Researcher: The target is a DUF3168 domain-containing protein.

Target sequence: MANANDWATDLENTVTALVKAKTLTQLKKTYPKIAITNEGENSGQAVFPTVYIHLLSPAEQGQTLDGQTINALLATFQVDVTTNTSKSDCRKVMAVITDTFKKMRFQGNAIPEFSISNKVHKSTARFRRMIAANDRLM

Starting minibinder: MSLAMLQLILPLMIEMAYIVLGDRYADEEDDEEDDEELAEEMNSEDFREALREVMISIRRIRRRIRQAQ

The predicted pose of the binder on its target:
């Protein structure tokens, strides 16, 4: 069923799938149960490590008055890595994910945030890219 | 409005797919080990499922562009 924001879902699905394609086989060598997903909270059993990727509300830039042309979009992805083992495992997994986002020309924050609650270690990073209709800087 | 956004993100999605999927064999300096890992990766169920998801998303965006015109 289509809705007004289906483009955001398709963008999020594509980025998530590309991260899986680049990283999942590699990561499973060390973390055989790792999941990479862009779906919300899993109502089933918890899986660790988990990489949760989601698109934050994008900011439109340079839209024409009638709304038919959008000159630029600031796309921001948030990535949450959770482990039940250690902060070091969070860092190792996040580093692999970060490399993939940087290859897709996203800019990440310099230091991921860290927290711990109930033996779950969580690292959060944000990756941003300005996308322009005429992106000649490539 | 929706058309303009679809037209903006389709080239981005294609670019990202090209970068990630085309870059899989580049810059691996171990000859034999790289070939074996790449072949295993391309045959893996996880990789094939991810590729299918990418293609579905790209096709859906193209269809919606056609329908919005």
């Amino acid at each position: 069923m289509a809705n007004a924001n289906d483009w955001a879902t398709d963008l999020e699905n594509t980025v998530t799938a590309l991260v899986k394609a680049k990283t999942l086989t590699q990561l499973k060598k060390t973390y055989p149960k790792i999941a990479i997903t862009n779906e919300g909270e899993n109502s089933g059993q918890a899986v660790f490590p988990t990489v949760y990727i989601h698109l934050l509300s994008p900011a439109e830039q340079g839209q024409t008055l009638d709304g038919q042309t959008i000159n630029a979009l600031l796309a921001t992805f948030q990535v949450d890595v959770t482990t039940n083992t250690s902060k070091s495992d969070c860092r190792k997994v996040m580093a692999v994910i970060t490399d993939t986002f940087k290859k897709m020309r996203f800019q990440g924050n310099a230091i991921p945030e860290f927290s711990i609650s109930n033996k779950v270690h969580k690292s959060t990073a944000r990756f941003r890219r300005m996308i322009a209709a005429n992106d000649r800087l490539m | 409005m929706s058309l303009a956004m679809l037209q903006l993100i389709l080239p981005l999605m294609i670019e990202m797919a090209y970068i990630v999927l085309g870059d899989r064999y580049a810059d691996e300096e171990d000859d034999e080990e790289d070939d074996e890992e790449l072949a295993e990766e391309m045959n893996s169920e996880d990789f094939r499922e991810a590729l299918r998801e990418v293609m579905i998303s790209i096709r859906r965006i193209r269809r919606r562009i056609r329908q919005a015109q």

Modeller: All structures and binding changes here are computed predictions, not measurements.

Researcher: The first mutant changes the binder's leucine 21 to alanine and aspartate 46 to glycine. True or false: it should outperform the starting design.

Modeller: False, they are predicted to tie, so the starting design remains the current lead. Binder Leu21 only grazes target Leu18 and Ala21. Asp46, in the binder's third helix, rests against target Leu24 and forms a salt bridge with Lys28. Neither replacement holds a contact, which suggests these interactions are dispensable.

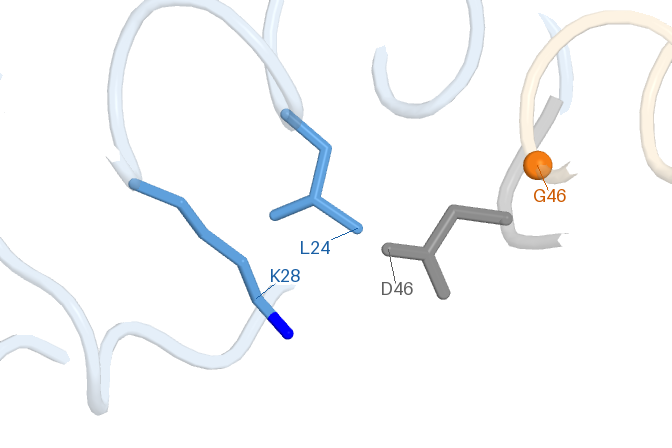
Aspartate 46 to glycine near target Leu24 and Lys28, with the old side chain gray, the new one orange and target residues blue. Throughout, dashed lines are the polar contacts of just the one model drawn; a bond that most other predictions lack is treated as absent in the text.

Researcher: True or false: glutamate 33 to methionine with glutamate 41 to threonine weakens binding.

Modeller: False, predicted binding is far stronger, and this becomes the current lead. Loop residue Glu33 has no lasting contact, whereas Met33 lies against target Lys22 and Gln26. In the second helix, Thr41 keeps the glutamate's contact with target Thr25 and adds a hydrogen bond to Gln26. Binder Glu37 also reaches Gln26, and Glu40 pairs with target Lys29. Engaging this patch may explain the gain, but neither substitution can take sole credit.

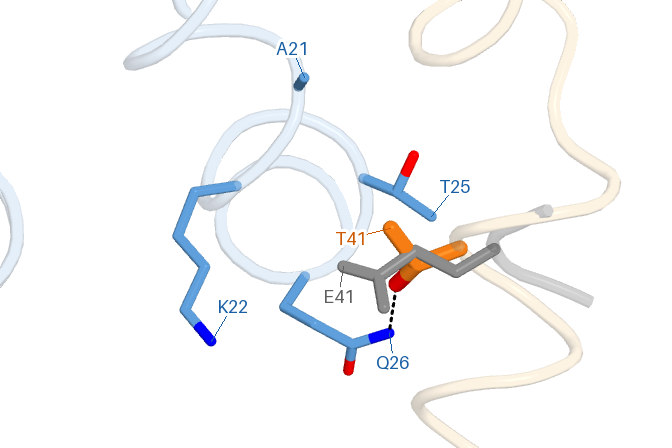
Glutamate 41 to threonine, with target Ala21, Lys22, Thr25 and Gln26.

Researcher: Does glutamate 15 to valine reduce binding?

Modeller: Yes, the prediction is far worse. Glu15, in the first helix, forms salt bridges with target Arg105 and Arg129 and touches Leu137. With valine, the binder cannot be placed reliably, so its contacts are unknown. A short, uncharged side chain presumably leaves those arginines without their partner.

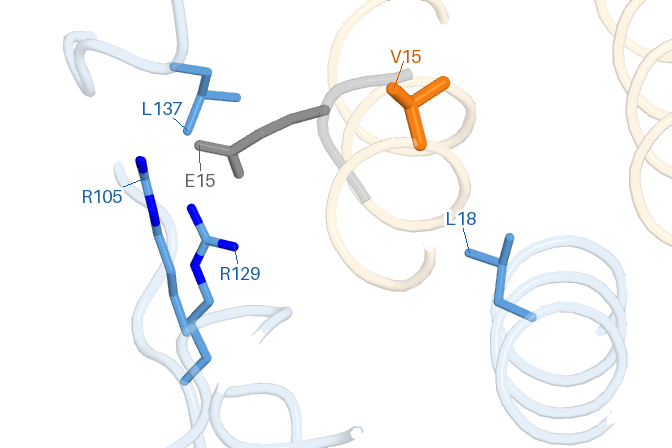
Glutamate 15 to valine, laid onto the earlier design's pose, with target Leu18, Arg105, Arg129 and Leu137.

Researcher: How would you rate serine 44 to phenylalanine?

Modeller: Most likely very harmful to predicted binding. Ser44, in the loop before the third helix, sits against target Thr25 and hydrogen-bonds to it. Phenylalanine has no hydroxyl and only brushes that threonine. The binder's Glu37 and Glu40 also lose target Gln26 and Lys29, so the bulky ring may unsettle the neighbouring stretch.

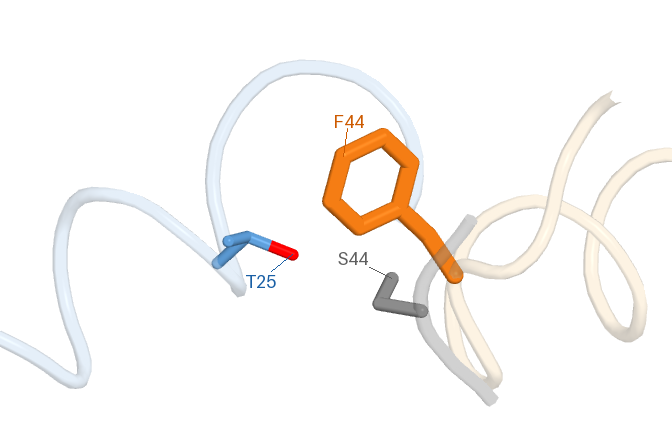
Serine 44 to phenylalanine beside target Thr25.

Researcher: True or false: glutamate 15 to aspartate with alanine 50 to glycine should beat the current lead.

Modeller: False, it is predicted to underperform. The shorter Asp15 keeps the salt bridge to target Arg129 but loses Arg105 and Leu137. Ala50, in the third helix, nestles against target Ala17, Lys20 and Ala21, while glycine scarcely reaches the alanines and tends to destabilize helices. Lost reach or lost packing could each be responsible.

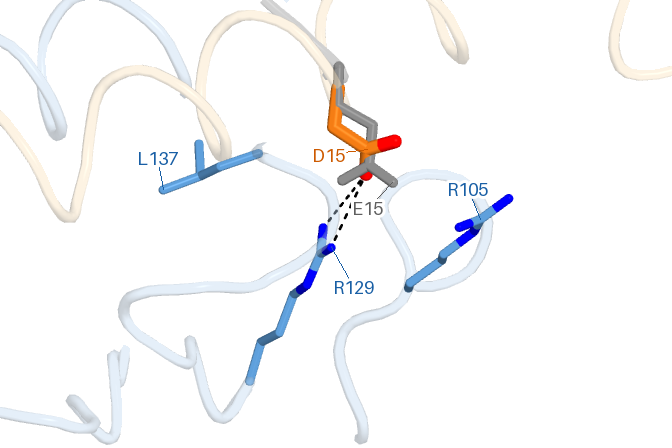
Glutamate 15 to aspartate, with target Arg105, Arg129 and Leu137.

Researcher: True or false: isoleucine 19 to leucine makes a weaker binder.

Modeller: False, it is modelled as stronger and becomes the current lead. In the first helix, Ile19 leans on target Lys103, whereas Leu19 meets Met104 and Arg105. Binder Val20 also gains contact with target Lys22. Leucine branches farther from the backbone, which probably fits this surface better and also suits a helix.

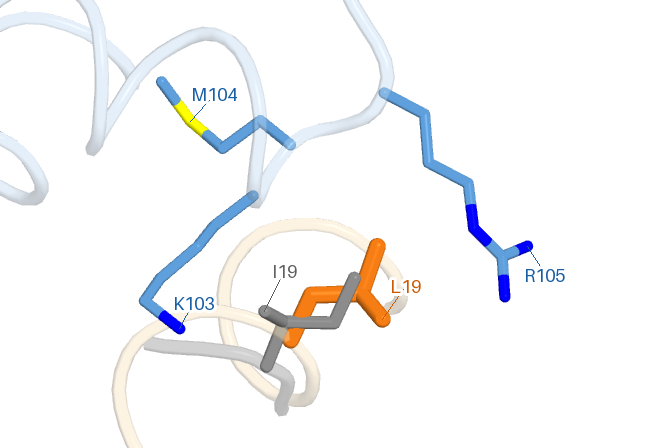
Isoleucine 19 to leucine, with target Lys103, Met104 and Arg105.

Researcher: Does isoleucine 61 to glutamine reduce binding?

Modeller: Yes, in the prediction it does. Ile61, late in the third helix, rests on target Asp10, while glutamine only skims Asp10 and Trp7. Binder Glu53 also loses its salt bridge to target Lys20. Looser contact along this helix may be the cost in this design.

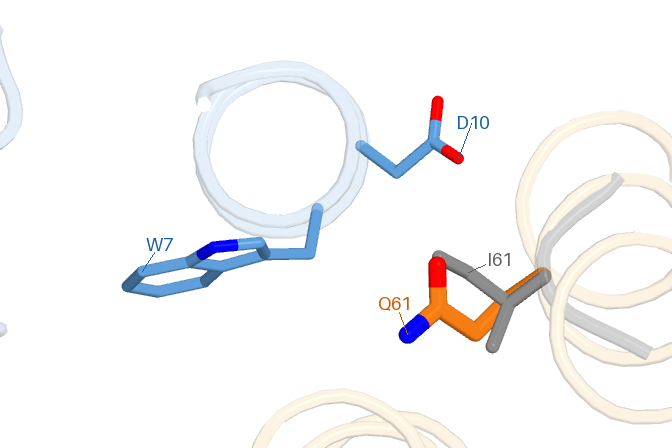
Isoleucine 61 to glutamine near target Trp7 and Asp10.

Researcher: What is your rating of methionine 1 to leucine?

Modeller: Probably harmful, going by the prediction. At the binder's tip, Met1 only grazes target Asn5 and Trp7, and leucine makes no persistent contact. So small a change doesn't really explain the drop.

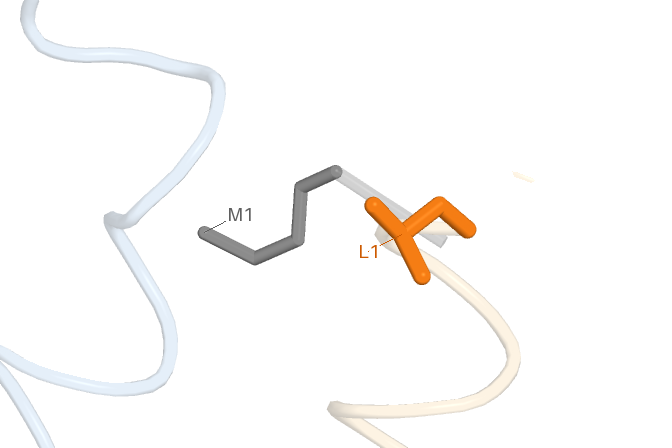
Methionine 1 to leucine, with the old binder laid onto the new pose and no target residue close enough to draw.

Researcher: Take methionine 1 to leucine, glutamate 32 to aspartate, threonine 41 to isoleucine and serine 57 to alanine. True or false: that should outperform the current lead.

Modeller: False, it is expected to bind less well. Leu1 again sits clear of the target. In the loop, Asp32 loses the glutamate's salt bridge to target Lys22. Ile41 still touches target Thr25 but lacks the hydroxyl to bond with Gln26. Position 57, in the third helix, is marginal either way. Since Leu1 alone is already unfavorable here, the others cannot be clearly blamed.

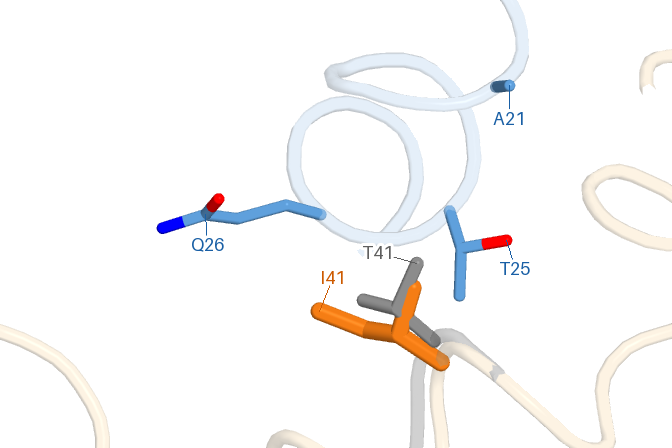
Threonine 41 to isoleucine, with target Ala21, Thr25 and Gln26.

Researcher: Now leucine 8 to alanine, arginine 24 to phenylalanine, glutamate 32 to aspartate and isoleucine 61 to glutamine. True or false: binding weakens.

Modeller: False, predicted binding strengthens, and all four pass into the current lead. In the first helix, Leu8 touches target Leu73, Ile131 and Ala133, while Ala8 keeps only Ala133. Binder Met5 leaves target Trp7 and gains Ala72, Ile131 and Ala133, perhaps using the vacated room. Phe24 lies against target Lys22, where the arginine had no stable contact and shared the lysine's charge. Asp32 and Gln61 give up contact as before. The gain belongs to the combination, which includes a substitution that was unfavorable alone.

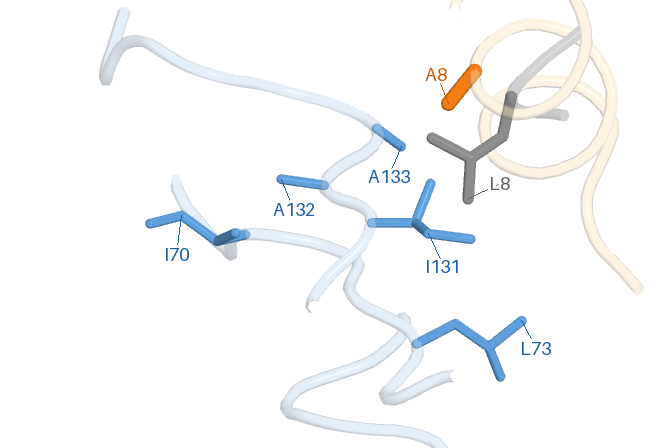
Leucine 8 to alanine, with target Ile70, Leu73, Ile131, Ala132 and Ala133.

Researcher: Does combining leucine 6 to methionine, methionine 13 to leucine, phenylalanine 47 to tryptophan and arginine 64 to threonine reduce binding?

Modeller: Yes, the predicted loss is large. In the first helix, Met6 loses the leucine's contact with target Trp7, and Leu13 keeps target Leu11 and Thr14 but drops Asp10. In the third, Trp47 touches target Ala21 just as phenylalanine does. Thr64 gives up the arginine's salt bridge to target Asp10 and its contacts with Asp6 and Trp7. Binder Ser44 also loses its bond to target Thr25. A looser hold around target Trp7 and Asp10 is a plausible cause, though no substitution is isolated.

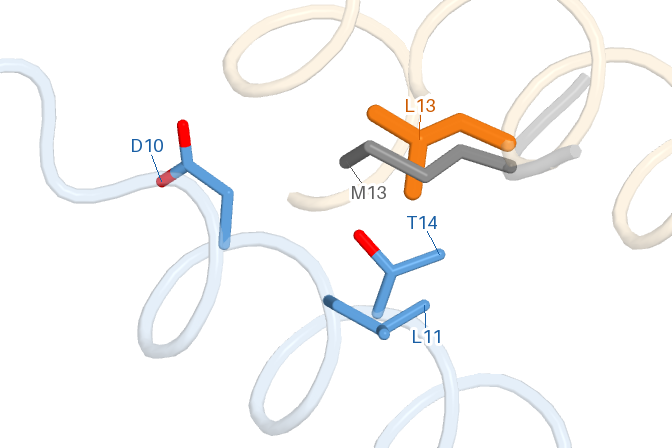
Methionine 13 to leucine, with target Asp10, Leu11 and Thr14.

Researcher: Rate arginine 60 to serine.

Modeller: Neutral, most likely, so the current lead stays. Arg60, in the third helix, lies against target Asp10 and forms a salt bridge with it. Serine offers a hydrogen bond instead, and binder Glu53 regains target Lys20. These may compensate, leaving predicted binding about level.

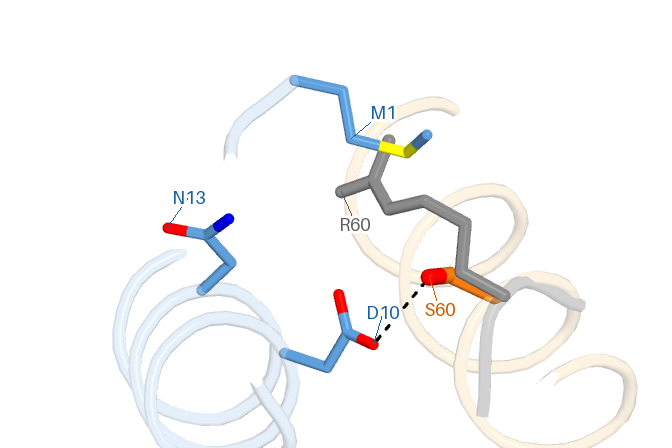
Arginine 60 to serine, with target Met1, Asp10 and Asn13.

Researcher: True or false: methionine 1 to leucine with arginine 60 to serine should beat the current lead.

Modeller: False, the prediction is a tie. Met1 now rests on target Trp7, and Leu1 keeps that contact while adding Leu73. Ser60 again hydrogen-bonds to target Asp10. Since serine alone also ties, Leu1 seems to matter little in this setting, despite its earlier cost.

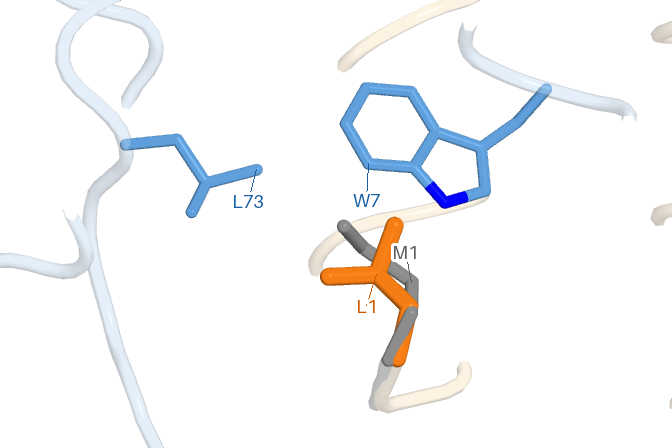
Methionine 1 to leucine beside target Trp7 and Leu73.

Researcher: Consider methionine 1 to leucine, threonine 41 to asparagine, leucine 51 to alanine and arginine 60 to serine. True or false: this binds more weakly.

Modeller: True, as modelled. Leu1 touches target Trp7 and Ser60 bonds to Asp10, and that pair is neutral by itself, so suspicion falls on the others. Asn41 contacts target Thr25 and hydrogen-bonds to Gln26, whereas Thr41 now only brushes Thr25. Position 51, in the third helix, touches the target in neither form, though shrinking it might loosen the binder's own core. Binder Val20 loses target Lys22, but the contacts don't settle the cause.

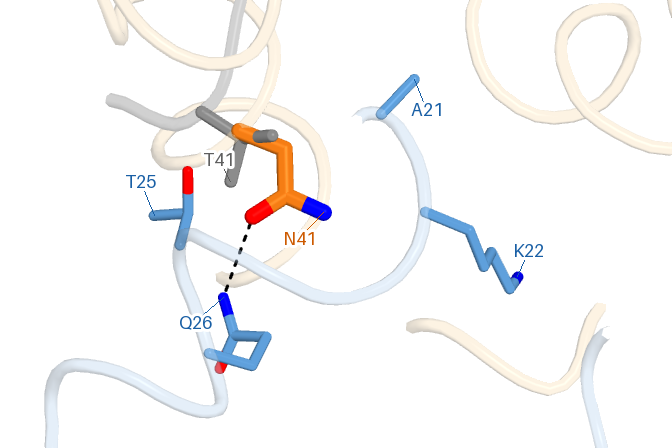
Threonine 41 to asparagine, with target Ala21, Lys22, Thr25 and Gln26.

Researcher: Does methionine 1 to leucine with isoleucine 14 to glutamate, threonine 41 to isoleucine and glutamate 49 to arginine reduce binding?

Modeller: No, predicted binding holds about level. Leu1 touches target Trp7 and Leu73, and Ile41 settles against target Thr25 and Gln26. Positions 14 and 49, in the first and third helices, stay off the target before and after. Position 41 apparently need not hydrogen-bond in this design.

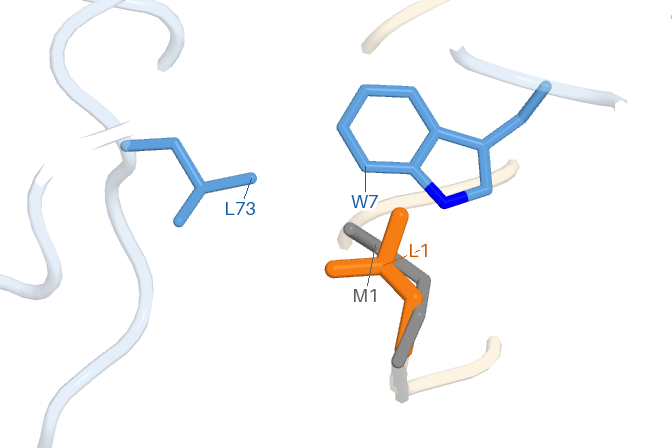
Methionine 1 to leucine, with target Trp7 and Leu73.

Researcher: And how do you rate methionine 1 to leucine with glutamine 61 to methionine?

Modeller: Most likely neutral for predicted binding. Leu1 keeps target Trp7, and Met61 meets that ring more fully than glutamine does. Binder Arg64 gains a salt bridge to target Asp6, but Arg60 loses its bridge to Asp10 and Phe24 leaves target Lys22. The changes may cancel.

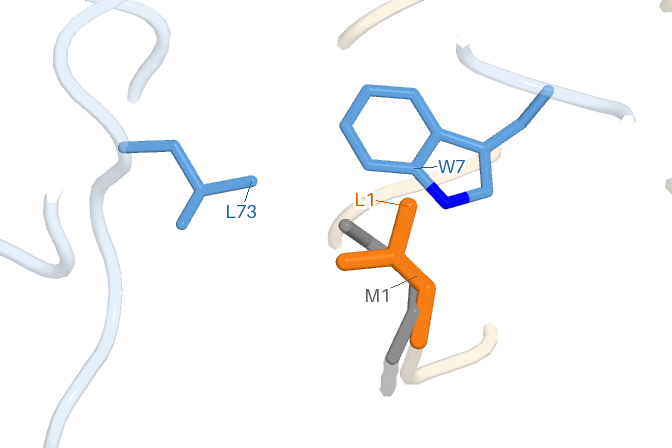
Methionine 1 to leucine near target Trp7 and Leu73.

Researcher: Which design is best overall?

Modeller: The current lead, carrying Ala8, Leu19, Phe24, Asp32, Met33, Thr41 and Gln61. It is predicted to bind far better than the start, with a confidently modelled interface.

Final sequence: MSLAMLQAILPLMIEMAYLVLGDFYADEEDDDMDDEELAETMNSEDFREALREVMISIRRQRRRIRQAQ

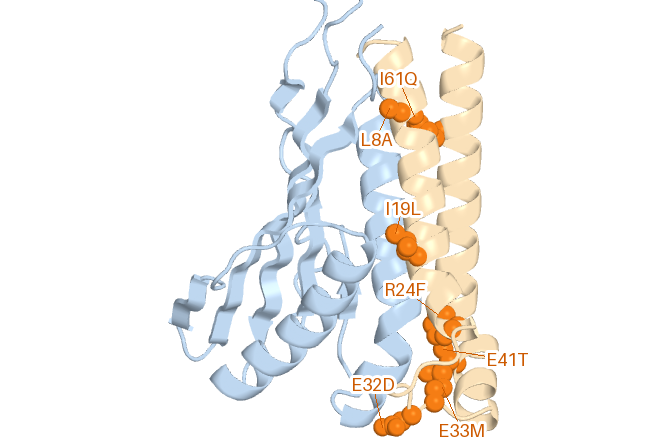
The final complex, with the target pale blue, the binder pale orange and side chains that differ from the start as orange spheres.

Researcher: What does this target want from a binder?

Modeller: The predictions favor a largely hydrophobic first helix. Binder Met5 and Leu12 cover the strand surface around target Ile131, Met13 meets target Leu11 and Thr14, and Met16, Leu19 and Val20 gather around target Met104. Leucine is preferred to isoleucine at 19. Binder position 15 favors glutamate, with the charge and length to reach both target Arg105 and Arg129, and Ser44 supplies a small hydrogen-bonding partner for target Thr25.

Along the third helix, binder Ala50 and Val54 fit against target Ala17, and Arg64 pairs with target Asp10, while position 60 tolerates serine. Ala8 with Phe24, and Met33 with Thr41, arrive in favorable combinations, though the latter pair holds no firm contact in the final model.

Above all, the predictions argue against valine at binder position 15 and a bulky ring at 44. Changing positions 6, 13, 47 and 64 together also looks risky, and the effects at 1 and 61 appear to depend on the surrounding design.